The target is an ArpU family transcriptional regulator from Leuconostoc.

Target sequence: MQIVTYDIDKKEVKHFLQQLPKIAIVAHINLANQQLSSRTLSDMPVNSNNRNTTLDMLDRTMEARNVISRVIEALEHMPHDSYKNIIKLRYLYELSYENIGDQLAISSRHVIRLIQDKALKKFALAYGMFD

Starting minibinder: PSKEAKEVEKIEDELEEILKKAKKLYKGSKSPEVRELGFMLKVAIGRIVTQLIKKLAAAARGEVSIEDVLKEAKEEKKEVEKKFKLILEKEAKA

All structures and binding effects described here are computed, not measured.

## Design 1: E36N and K42A

The E36N/K42A variant is predicted to associate far less readily than the starting design, which remains the incumbent. On the binder's second helix, E36 hydrogen-bonds to target H15, and K42 forms a salt bridge with target E12. With both side chains shortened and uncharged, no reliable pose emerges. Either loss could be responsible.

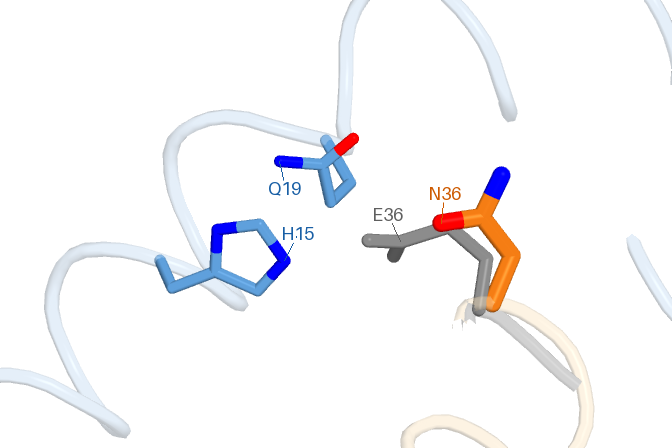
E36N overlaid on the incumbent's pose, with the old side chain gray, the new one orange, and target H15 and Q19 blue. Dashes in these pictures mark polar contacts in a single prediction; only those that persist from model to model count as bonds in the text.

## Design 2: L19H

L19H is estimated to boost binding greatly, and the variant becomes the incumbent. In helix 1, leucine rests against target F130, whereas histidine hydrogen-bonds to that residue's backbone. The pose also shifts: binder R47 escapes a close approach to the like-charged target R70 and bonds to the backbone of target A126 and Y127, while binder K83 meets target E63. The gain plausibly reflects both the new bond and this reseating.

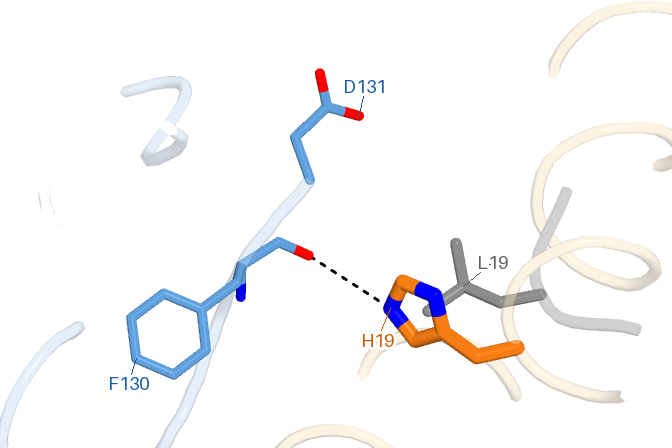
L19H beside target F130 and D131.

## Design 3: E16I and I53H

The pair E16I and I53H is predicted to enhance affinity, and both carry forward. Binder E16 in helix 1 and I53 in helix 2 each lie against target M1 in the incumbent. Afterward, I16 has no stable partner and H53 only grazes M1. These thinner contacts do not explain the improvement.

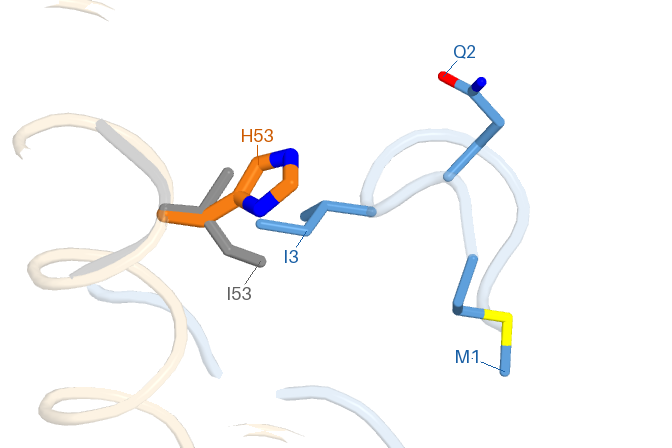
I53H beside target M1, Q2 and I3.

## Design 4: E12I

With binder mutation E12I, computed affinity is similar to the incumbent's, and the change is not kept. The helix 1 glutamate has no lasting target contact, while isoleucine reaches target M1. Binder E9 and D13 also gain contacts with the target's first residues. Extra contact at this chain end apparently adds little.

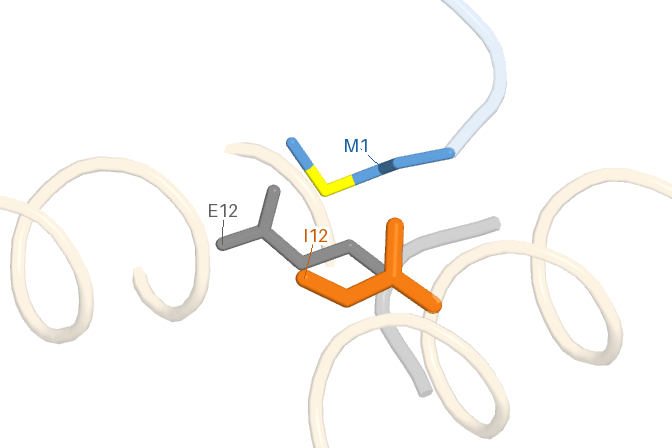
E12I beside target M1.

## Design 5: F39S and E76D

Combining F39S with E76D gives far worse modelled binding, so the incumbent stands. Binder F39 in helix 2 nestles against target E12, H15 and F16, and E76 in helix 3 pairs with target R70. The variant cannot be placed with confidence. Serine gives up a broad aromatic surface and aspartate shortens the reach of a charge, and either could matter.

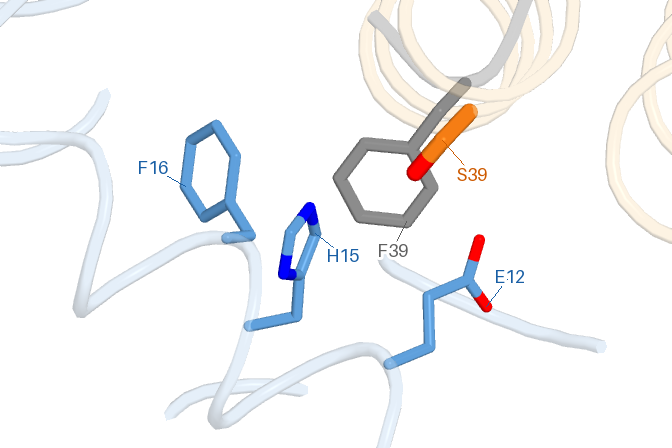
F39S beside target E12, H15 and F16.

## Design 6: T50S and E76W

A binder carrying T50S and E76W is expected to associate much less readily, and is set aside. In helix 2, T50 fits against target G128, which serine, a methyl group smaller, hardly reaches. Tryptophan replaces the salt bridge to target R70 with a glancing contact. Binder R47 also loses its bond to target A126 and again nears R70, suggesting that the disturbance spreads beyond the mutated sites.

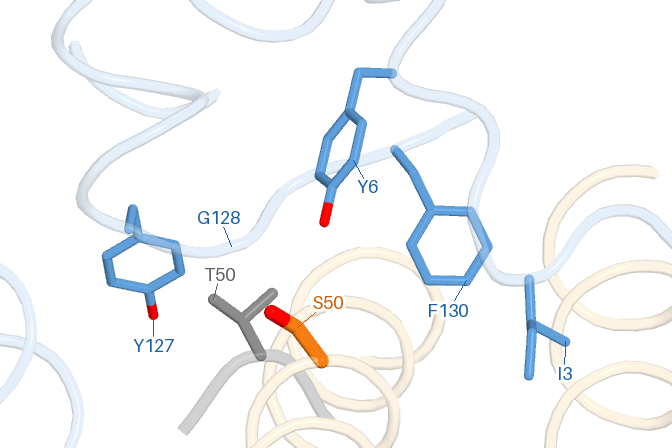
T50S among target I3, Y6, Y127, G128 and F130.

## Design 7: H53I and L86K

Together, H53I and L86K are estimated to strengthen binding, giving a new incumbent. Restoring isoleucine recovers packing against target M1. In helix 3, L86 has no steady partner, but lysine forms a salt bridge with target D59. Binder D13 also gains hydrogen bonds to target Q2. The added charge pair is a plausible contributor, though neither mutation is tested alone.

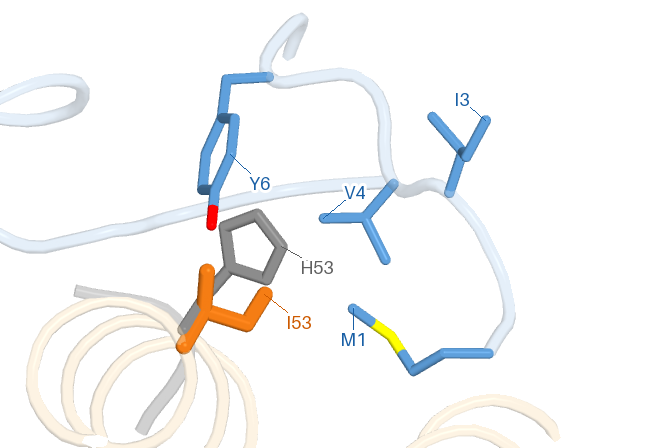
H53I beside target M1, I3, V4 and Y6.

## Design 8: D13E and T50I

The D13E/T50I variant is predicted to lower affinity sharply and is dropped. Binder D13 in helix 1 engages target M1 and Q2, but the longer glutamate holds neither. In the incumbent, T50 hydrogen-bonds to target Y6 and the backbone of G128. Isoleucine still lies against both and reaches target F130, yet has no hydroxyl for those bonds. Packing may be a poor substitute here.

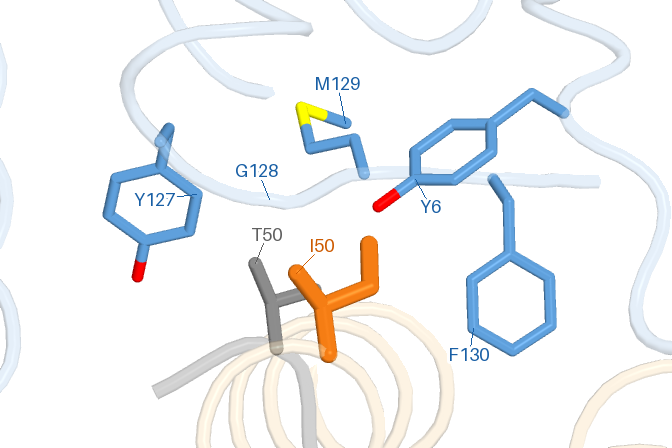
T50I among target Y6, Y127, G128, M129 and F130.

## Design 9: R47K and E76K

With R47K and E76K, computed affinity is far lower, and the incumbent stays. Binder R47 in helix 2 forms a salt bridge with target E73 and bonds to the backbone of target A126 and Y127. Lysine keeps the charge but lacks arginine's flat array of hydrogen-bond donors. E76K, meanwhile, turns the partner of target R70 positive. Both could hurt, but no trustworthy pose shows how.

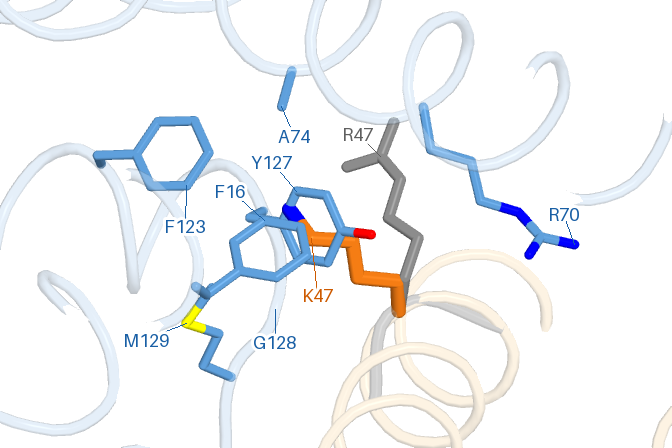
R47K overlaid on the incumbent's pose, near target residues including R70, A74 and Y127.

## Design 10: K23S and E36V

K23S with E36V makes modelled binding far worse, and neither is retained. Binder K23 in helix 1 pairs with target D131, while E36 bonds to target H15. Serine cannot supply the salt bridge, nor valine the side-chain hydrogen bond. The variant's placement is uncertain, possibly because two polar anchors disappear at once.

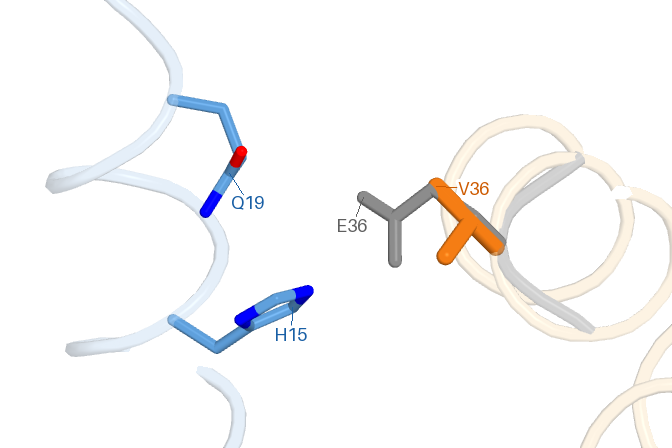
E36V overlaid on the incumbent's pose, beside target H15 and Q19.

## Design 11: E9F and E36Y

The E9F/E36Y variant is predicted to associate less readily than the incumbent, which keeps its place. Binder position 9, in helix 1, touches target M1 with either side chain. Tyrosine at 36 gives up the bond to target H15 and only brushes target Q19 and I23, while binder T50 loses its bond to target G128. These missing hydrogen bonds may account for the decline.

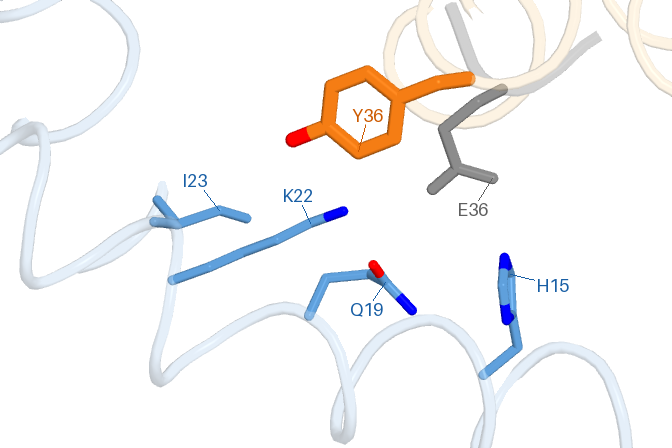
E36Y beside target H15, Q19, K22 and I23.

## Design 12: D13T and R47M

D13T and R47M together are estimated to diminish binding greatly, and are discarded. Threonine loses the contacts with target M1 and Q2. Methionine still lies along target R70 and Y127, and its backbone bonds to target G128, but arginine's salt bridge and its bonds to target A126 and Y127 vanish. A long nonpolar chain seems to do only part of arginine's job.

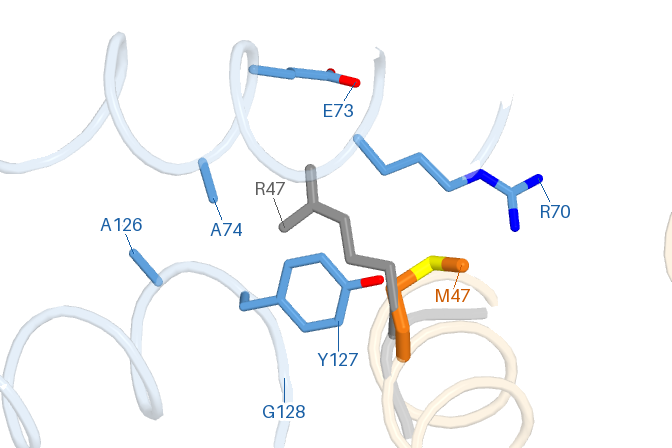
R47M among target R70, E73, A74, A126, Y127 and G128.

## Design 13: E9I and D13H

The pair E9I and D13H is predicted to roughly preserve affinity, leaving the incumbent in place. Neither new side chain keeps a steady hold on target M1 or Q2, and binder E17 also loses its bond to Q2. These contacts therefore appear dispensable. That casts suspicion on T50I and R47M in designs 8 and 12, although position 13 receives different residues there.

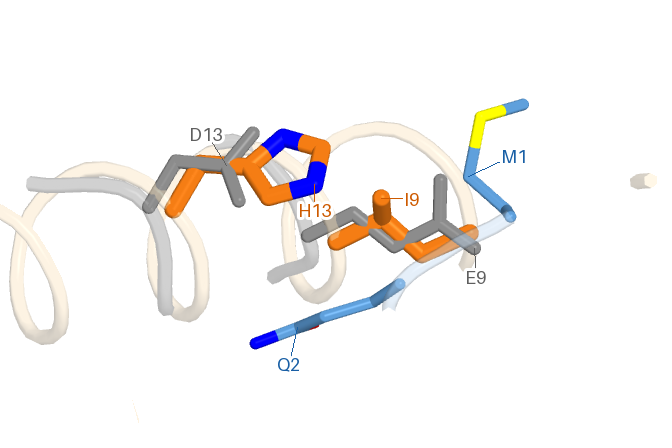
D13H and E9I beside target M1 and Q2.

## Design 14: M40V and R47F

With M40V and R47F, computed affinity is lower, and the variant is not adopted. In helix 2, M40 leans on target F16, a contact the shorter valine loses. Phenylalanine at 47 covers target R70, E73 and Y127 without arginine's polar bonds, and binder E36 lets go of target H15. The cost may combine lost packing with lost polar contacts.

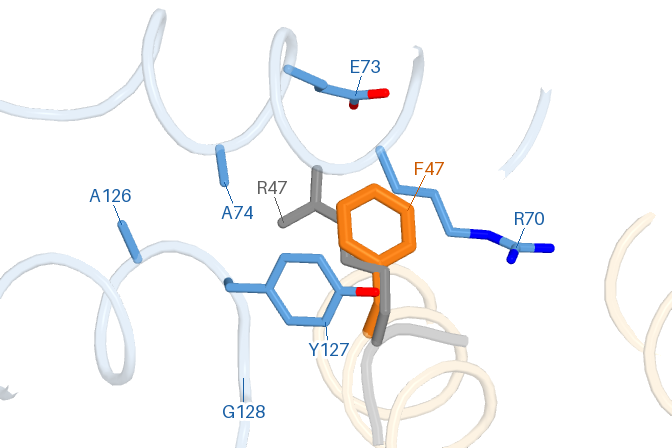
R47F among target R70, E73, A74, A126, Y127 and G128.

## Design 15: R47K and I48H

R47K with I48H gives far worse modelled binding, so the incumbent holds. The original helix 2 neighbors both press against target R70, and the variant finds no dependable pose. Lysine may fail to sustain arginine's bonding network, and histidine may fit poorly beside R70. Both R47K variants fare badly, but each carries a second mutation.

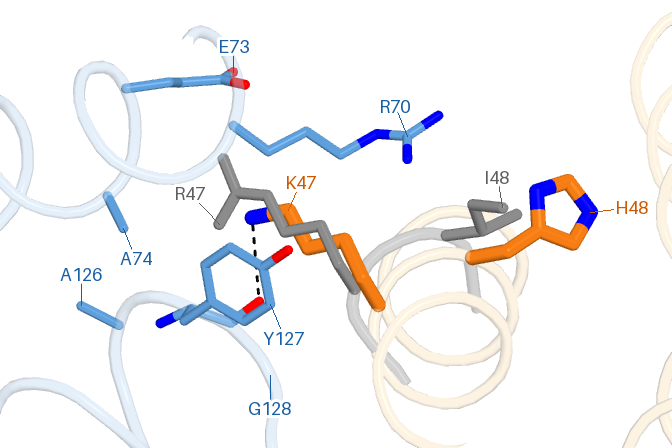
R47K and I48H among target R70, E73, A74, A126, Y127 and G128.

## Design 16: K20Y and V43N

A binder carrying K20Y and V43N is expected to associate far less readily, and is rejected. Binder K20 in helix 1 merely skims target Q2, whereas V43 in helix 2 sits against target F16, Y127 and M129. Burying a polar amide among those hydrophobic groups is probably costly, but the pose is unresolved and the tyrosine could also contribute.

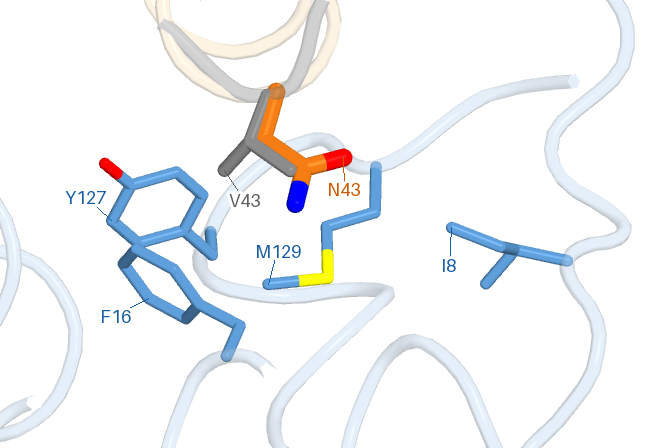
V43N overlaid on the incumbent's pose, among target I8, F16, Y127 and M129.

## Design 17: E12R and F39Y

Binder mutations E12R and F39Y are estimated to weaken binding severely, and are not kept. In the incumbent, binder E12 touches target M1, and F39 fits against the target's E12, H15 and F16. No convincing pose emerges for the variant. The site may lack room for tyrosine's hydroxyl, though the charge reversal cannot be excluded as a cause.

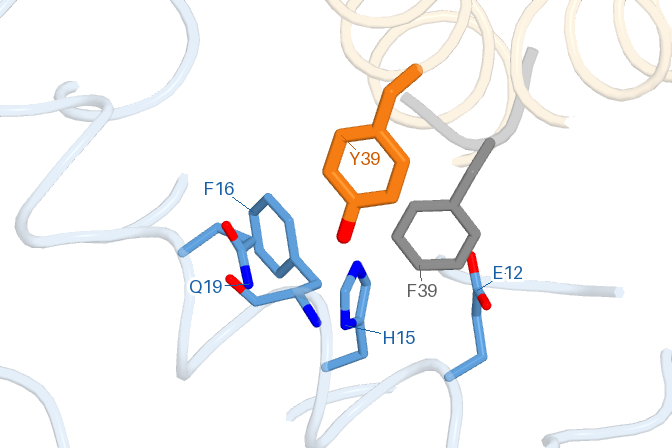
F39Y beside target E12, H15, F16 and Q19.

## What the target favors

The overall best is design 7, which differs from the start by E16I, L19H and L86K. It is predicted to bind far better than the start, with a confidently modelled interface.

Final sequence: PSKEAKEVEKIEDELIEIHKKAKKLYKGSKSPEVRELGFMLKVAIGRIVTQLIKKLAAAARGEVSIEDVLKEAKEEKKEVEKKFKKILEKEAKA

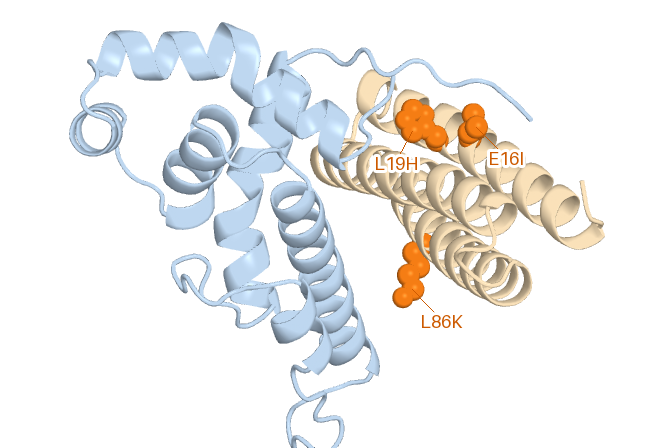
The final complex, with the target pale blue, the binder pale orange, and side chains that differ from the start as orange spheres.

The predictions favor an interface built around binder helix 2. Hydrophobic F39, M40 and V43 gather around target F16. Arginine at 47 joins target E73 to the backbone of target A126 and Y127, and threonine at 50 offers a small hydroxyl-bearing side chain to target Y6 and G128. On helix 1, histidine at 19, bonded to the backbone of target F130, is the only gain traced to a single mutation.

Around this center, the favored design matches polar partners: binder K23 with target D131, E36 with target H15, K42 with target E12, E76 with target R70, and K86 with target D59. Contacts with target M1 and Q2 seem to matter little. The predictions argue against removing or reversing the matched charges, adding polarity at binder positions 39 and 43, or trading the hydrogen bonds at 47 and 50 for packing alone, although each of these cautions rests on paired mutations.